Designing a minibinder against a Listeria DUF2577 protein

The binder covered a patch of strands and loops on a DUF2577 domain-containing protein from Listeria. This surface offered hydrophobic side chains, acidic groups and exposed loop backbone to a helical minibinder of 93 residues.

Target sequence: MRYEDINPAFDPLFENITTEQLHVIGVYAPETKVYISLNDGRRSSVTTDIGGLFEYDFETLNVGDVIKFSVKNGTTYDVFLEEKIRE

Starting binder sequence: SKRATVNFIKKLVASKEGLRFLAKNIKKFSRVAKNLFSSMSKREMENLKAEVKVPFQEAYQRAKKAGDKEMIQITKDVLRAFQKTFWKQLALH

Predicted starting complex, target first:
Amino acid sequence: MRYEDINPAFDPLFENITTEQLHVIGVYAPETKVYISLNDGRRSSVTTDIGGLFEYDFETLNVGDVIKFSVKNGTTYDVFLEEKIRE
Amino acid sequence: SKRATVNFIKKLVASKEGLRFLAKNIKKFSRVAKNLFSSMSKREMENLKAEVKVPFQEAYQRAKKAGDKEMIQITKDVLRAFQKTFWKQLALH
């Protein structure tokens, strides 16, 4: 179950990301490149499928790590979700 | 009614048997979702998508906790069909 303070209307993710649950599964617009960064480091990317589903696996996470999900807008990246690792 | 249809979809997604039924009838499910969205405003469609996302989240988490690879895939397949239908109808609004 997602954390209670997260509004489902604006929540692209299907499960919490934790130090023990390193798999990301979420939805966005279809066939869209989603960029993922850890603590503002180098961006990785995955592309959503025809239904907008995307998945990604982190190798290691620590409590307090900040994950940002973004889409490219010209020369900038528009963050659509920021997830702080709570556990 | 629209509300009755939404509640029925949520109930089917809430169980393994319901999800298997939707997966076996994916084209019919997509058609039901299409008719539902086409009767709605853009705002209503967005609200419905958000509402239905909750039982899909729960179904995914339940399948993953059980290690049920078949149900993980079925849940993703049904979700994909629902989401694809949403995006196609949104483009027409």

The binder's fourth helix ran along the target loop spanning A9 to E15 and reached the target's N-terminal M1. Its fifth helix crossed target strand residues I25, V27, D49, L53 and E55, and met the loops bearing P30 and I50. All structures and outcomes here came from prediction, with no affinity measured. Each design was made from the best one so far, called the reference, and compared with it.

The first design carried Q57→K in the binder's fourth helix, and predicted affinity increased. The glutamine had hydrogen-bonded to the backbone of target L13 and rested against F14. Lysine kept both contacts and added a backbone hydrogen bond and a salt bridge with target D11, while binder K53 let go of L13 and F14. A longer, positive side chain plausibly suited this acidic loop. The design became the reference.

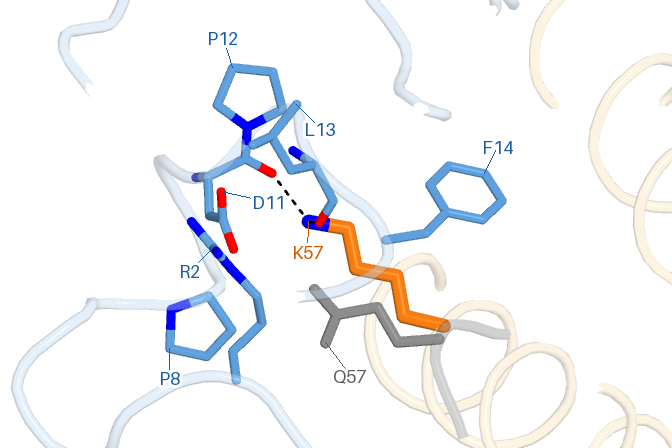
Binder Q57→K beside target D11, L13 and F14, with the old side chain in gray, the new one in orange and target residues in blue. Throughout, dashed lines are the polar contacts of just the one model drawn; the discussion ignores those that don't recur across predictions.

With K64→L, farther along that helix, computed binding went down sharply. Lysine had formed a salt bridge with target E15 and a hydrogen bond with Q21, whereas leucine only leaned against E15. Leaving a carboxylate beside a hydrocarbon in place of its charged partner was the likely cost. K64 stayed.

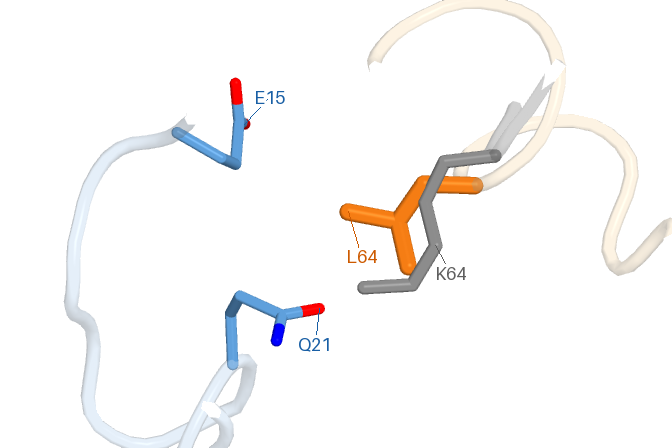
Binder K64→L with target E15 and Q21.

R80→F, in the binder's fifth helix, was predicted to be very harmful. Arginine had lain against target D49 and I50 and paired with the charge of D49. Phenylalanine could not be placed reliably, so its contacts were unknown. The lost charge pair may have been responsible, as may the bulk of a rigid ring.

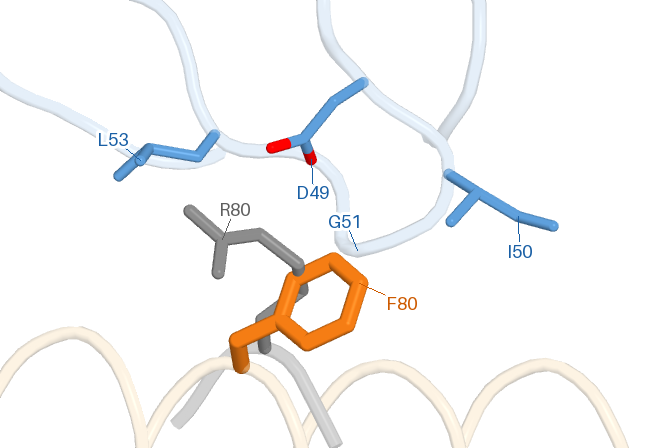
Binder R80→F near target D49, I50, G51 and L53.

The next design combined Q83→N and W87→L in the fifth helix, and predicted affinity decreased greatly. In the reference, Q83 touched target G51 and W87 covered target A29 and P30. Both replacements were smaller and perhaps fell short of those loops, but the modelled arrangement was too uncertain to tell. Neither mutation could be blamed separately, and both were dropped.

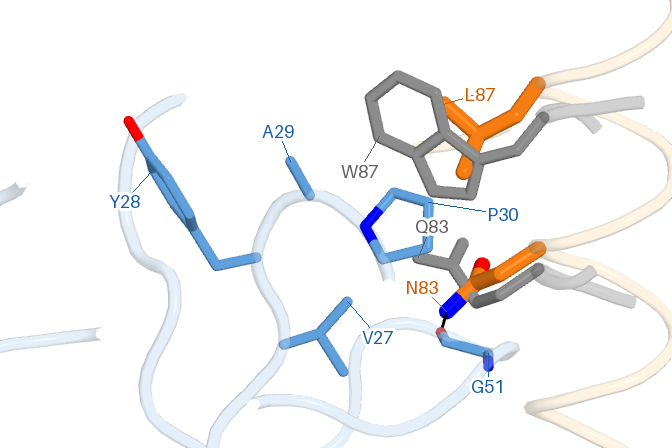
Binder Q83→N and W87→L with target V27, A29, P30 and G51.

Computed binding held steady with Q61→Y in the fourth helix. Glutamine had touched target M1 and hydrogen-bonded to the backbone of M1 and F14. Tyrosine gave up those bonds but stayed against M1, which binder E58 now touched too. Either the bonds contributed little or packing made up for them. The reference kept Q61.

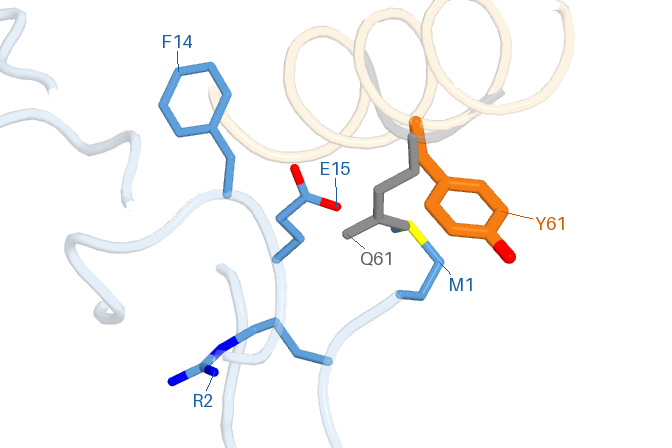
Binder Q61→Y beside target M1, R2, F14 and E15.

R31→K, in the binder's third helix, was predicted to be harmless. Neither side chain made lasting contact with the target, and the exchange preserved the positive charge, so the interface had little reason to respond. The mutation was not carried forward.

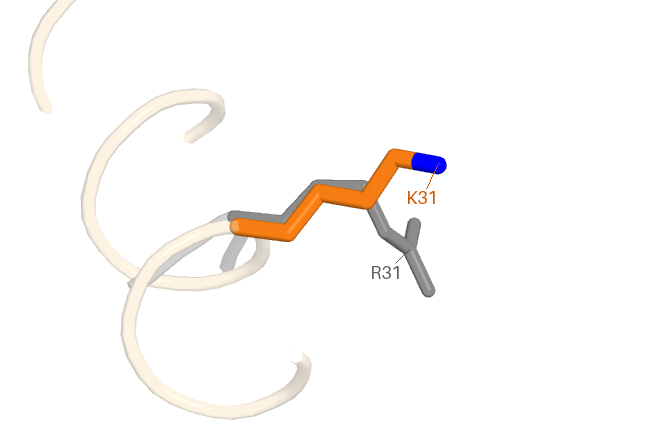
Binder R31→K, with no target residue near enough to be drawn.

After Y60→M in the fourth helix, predicted affinity decreased steeply. The tyrosine had nestled against target F14, E15 and I25, bridging a loop and a strand. No dependable placement emerged for methionine. Although hydrophobic, it is narrow and flexible, and probably could not substitute for a broad aromatic ring. Y60 was retained.

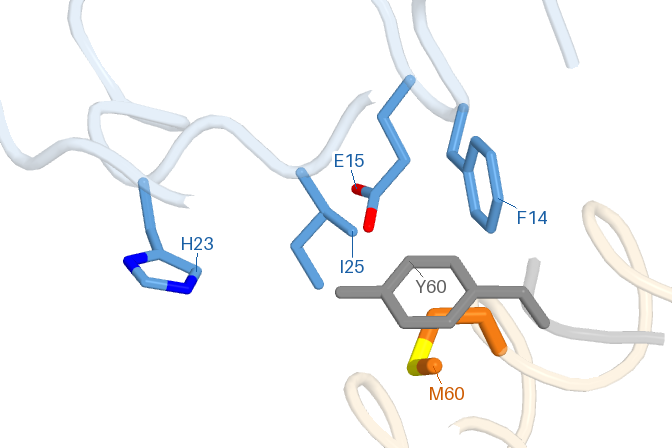
Binder Y60→M among target F14, E15, H23 and I25.

Pairing K16→P in the second helix with K64→R in the fourth left computed binding about level. Binder position 16 had no persistent target contact before or after. At position 64, arginine preserved the salt bridge with target E15 but lacked the hydrogen bond to Q21. Set beside the leucine result, this suggested that the charge mattered more than that bond. Neither mutation was kept.

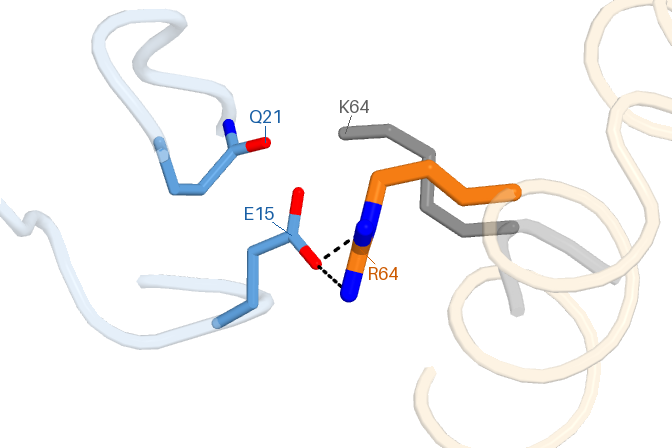
Binder K64→R with target E15 and Q21.

Q83→L, in the fifth helix, was predicted to be helpful. Where the reference glutamine touched only target G51, leucine also reached V27, and binder W87 now settled against G51 and hydrogen-bonded to its backbone. A nonpolar side chain seemed a better match for the valine and may have helped seat the tryptophan. The gain came even though binder K57 lost its salt bridge with target D11. This design, carrying K57 and L83, became the reference.

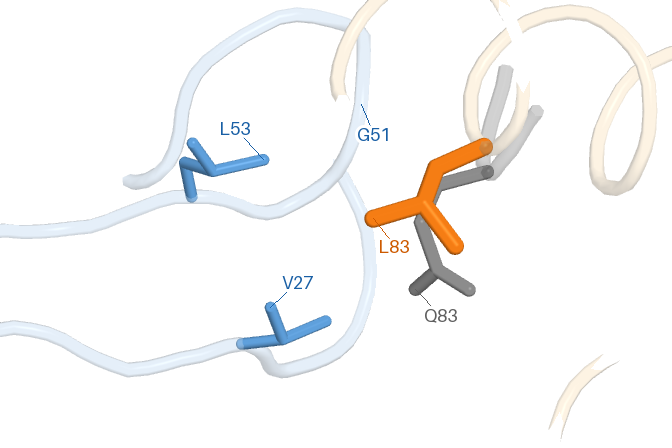
Binder Q83→L near target V27, G51 and L53.

One helical turn onward, W87→I sent computed binding far down. Tryptophan had spread across target A29, P30 and G51 and hydrogen-bonded to the G51 backbone. Isoleucine still touched P30 and G51 but missed A29, and its side chain has no hydrogen-bond donor. The site appeared to favor the large indole ring, consistent with the earlier design containing L87. W87 stayed.

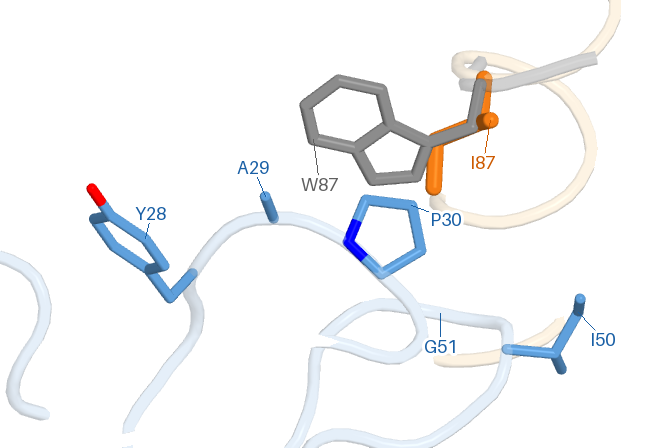
Binder W87→I beside target A29, P30, I50 and G51.

A50→N in the fourth helix came together with K84→A in the fifth, and predicted affinity increased. In the reference, A50 had no steady partner, whereas asparagine lay against target A9. Nearby, binder K53 gained a hydrogen bond to the A9 backbone, and binder V54 closed onto target P8 and A9. At position 84, alanine touched target I50 as lysine had. A closer fit along the loop could explain the gain, but so could trimming a charged side chain beside an isoleucine, and neither mutation was tested alone. Both entered the reference.

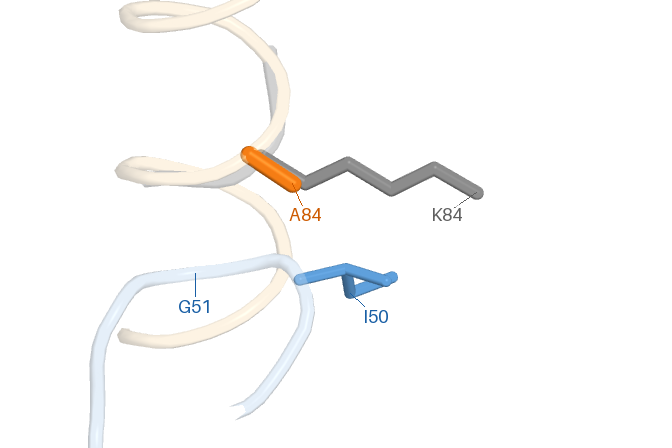
Binder K84→A with target I50 and G51.

The combination of K57→H in the fourth helix and K76→M in the fifth was predicted to be strongly harmful. K57 had hydrogen-bonded to the backbone of target P8, D11 and L13, while histidine bonded to that of L13 and F14 and touched R2. Methionine at position 76 stayed on target L53, traded I25 for F14 and lost the salt bridge with E55. Binder L83 also slipped off target V27. Removing positive charge from an acidic interface was a plausible cause, though each mutation's share was unresolved. Both were discarded.

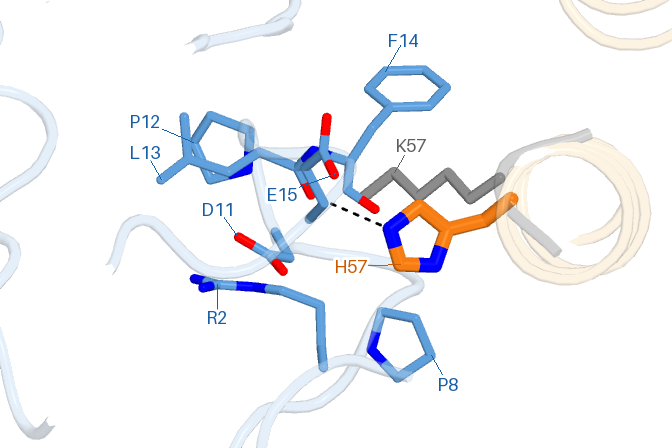
Binder K57→H among target R2, P8, D11, L13 and F14.

With K57→Q and K64→R together, predicted affinity was essentially unchanged. Glutamine lost the backbone hydrogen bond to target P8 but kept those to D11 and L13, and binder K53 shifted its bonding from target A9 to P8 and D11. Arginine maintained the links to target E15 and Q21. Lysine's earlier advantage at position 57 was therefore not evident in this setting, perhaps because K53 compensated. The reference stood.

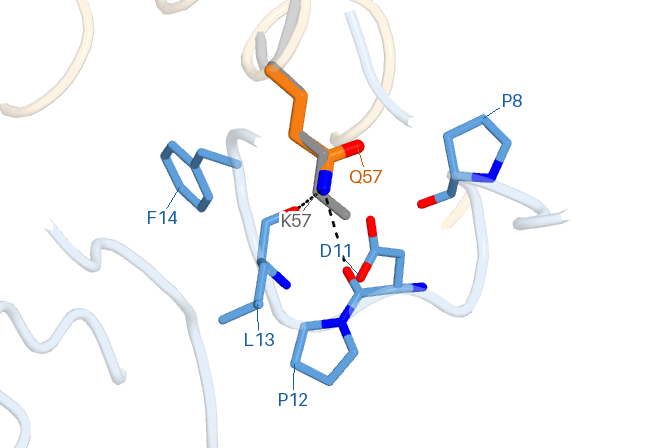
Binder K57→Q beside target P8, D11, L13 and F14.

On its own, K64→R was predicted to be harmless. Arginine reproduced lysine's salt bridge with target E15 and hydrogen bond with Q21, although binder Y60 lost a hydrogen bond that it made to E15 in the reference. Either long, positive side chain seemed to serve here, and lysine remained.

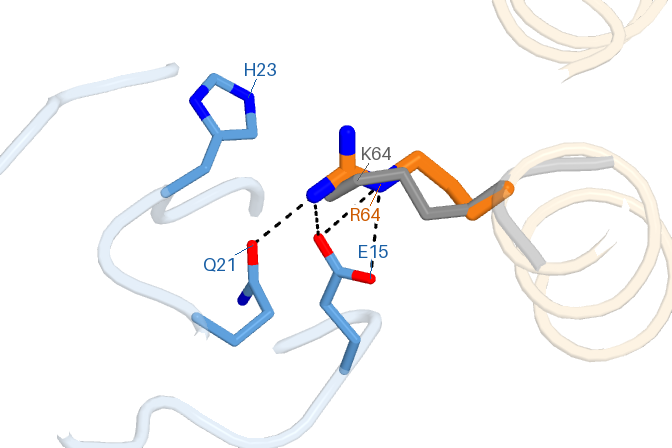
Binder K64→R near target E15, Q21 and H23.

Q61→R, a turn earlier in the fourth helix, barely moved computed binding. Arginine retained the hydrogen bond to the backbone of target F14 but left M1 to lie against E15. Binder K53 and V54 lost their contacts with target A9, and K57 its bond to target P8. The contacts did not explain why these losses cost so little. The mutation was set aside.

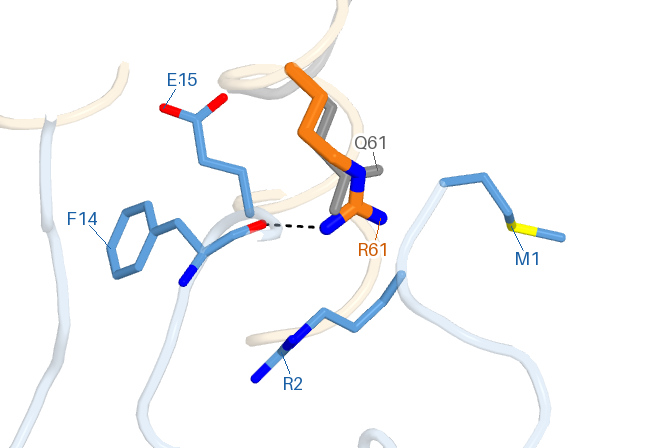
Binder Q61→R with target M1, R2, F14 and E15.

R80→A in the fifth helix brought a large decrease in predicted affinity. Arginine's salt bridge with target D49 and its packing against I50 disappeared, leaving a methyl group that only grazed D49, G51 and L53. Binder W87 also lost its packing against G51. Since a small replacement and a bulky one had both fared badly, the missing charge and reach offered a better shared explanation than crowding. R80 was kept.

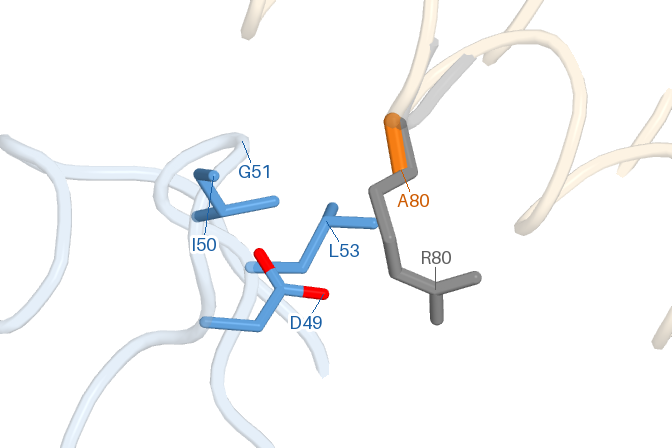
Binder R80→A near target D49, I50, G51 and L53.

For A84→V, also in the fifth helix, computed binding stayed about the same. Both side chains rested on target I50. Neighboring contacts shifted, with binder R80 replacing K76 against target L53 and W87 easing away from target G51. The position apparently tolerated either small nonpolar residue, and alanine stayed.

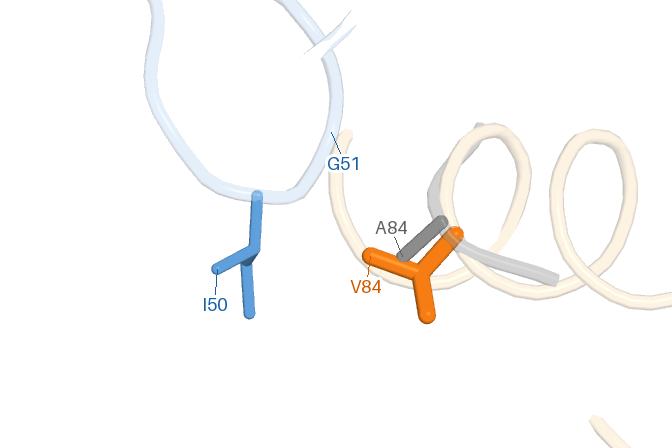
Binder A84→V beside target I50 and G51.

Q61→N in the fourth helix was predicted to be neutral. The shorter amide still hydrogen-bonded to the backbone of target M1 and F14, though it no longer packed against M1. Together with the tyrosine and arginine designs, this marked position 61 as permissive despite its place in the interface. The reference was unchanged.

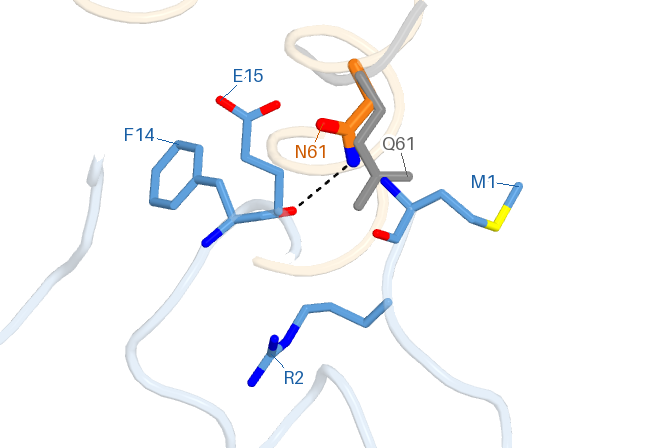
Binder Q61→N with target M1, R2, F14 and E15.

The best design overall carried A50→N, Q57→K, Q83→L and K84→A. Its predicted affinity was far above that of the starting binder, and its interface was modelled with confidence.

Best binder sequence: SKRATVNFIKKLVASKEGLRFLAKNIKKFSRVAKNLFSSMSKREMENLKNEVKVPFKEAYQRAKKAGDKEMIQITKDVLRAFLATFWKQLALH

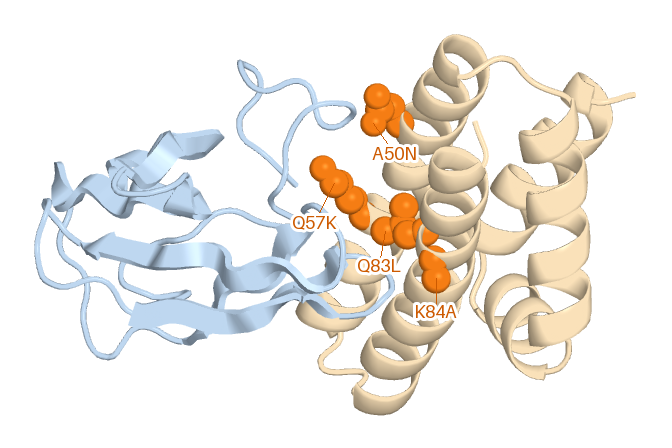
The whole final complex, with the target in pale blue, the binder in pale orange and the side chains that differ from the start as orange spheres.

Taken together, the predictions favored a binder that covered the target's hydrophobic patches and met its acidic groups with positive charge. The preferred packing residues were an aromatic Y60 against target F14 and I25, a nonpolar L83 against V27 and G51, and the broad ring of W87 across A29, P30 and G51. The best-supported charge pairs joined binder R80 to target D49, and lysine or arginine at binder position 64 to target E15. Binder K76 opposite target E55 also looked worth keeping, although it was never changed alone.

Along the target loop from P8 to F14, the predictions favored a long hydrogen-bond donor at binder position 57, with lysine ahead of glutamine in one setting and about level in another. Binder N50 and A84 were favored as a pair, with valine also acceptable at 84, and position 61 allowed varied chemistry. The changes to avoid were nonpolar replacements at binder positions 64 and 80, smaller nonaromatic side chains at 60 and 87, and the combination of histidine at 57 with methionine at 76.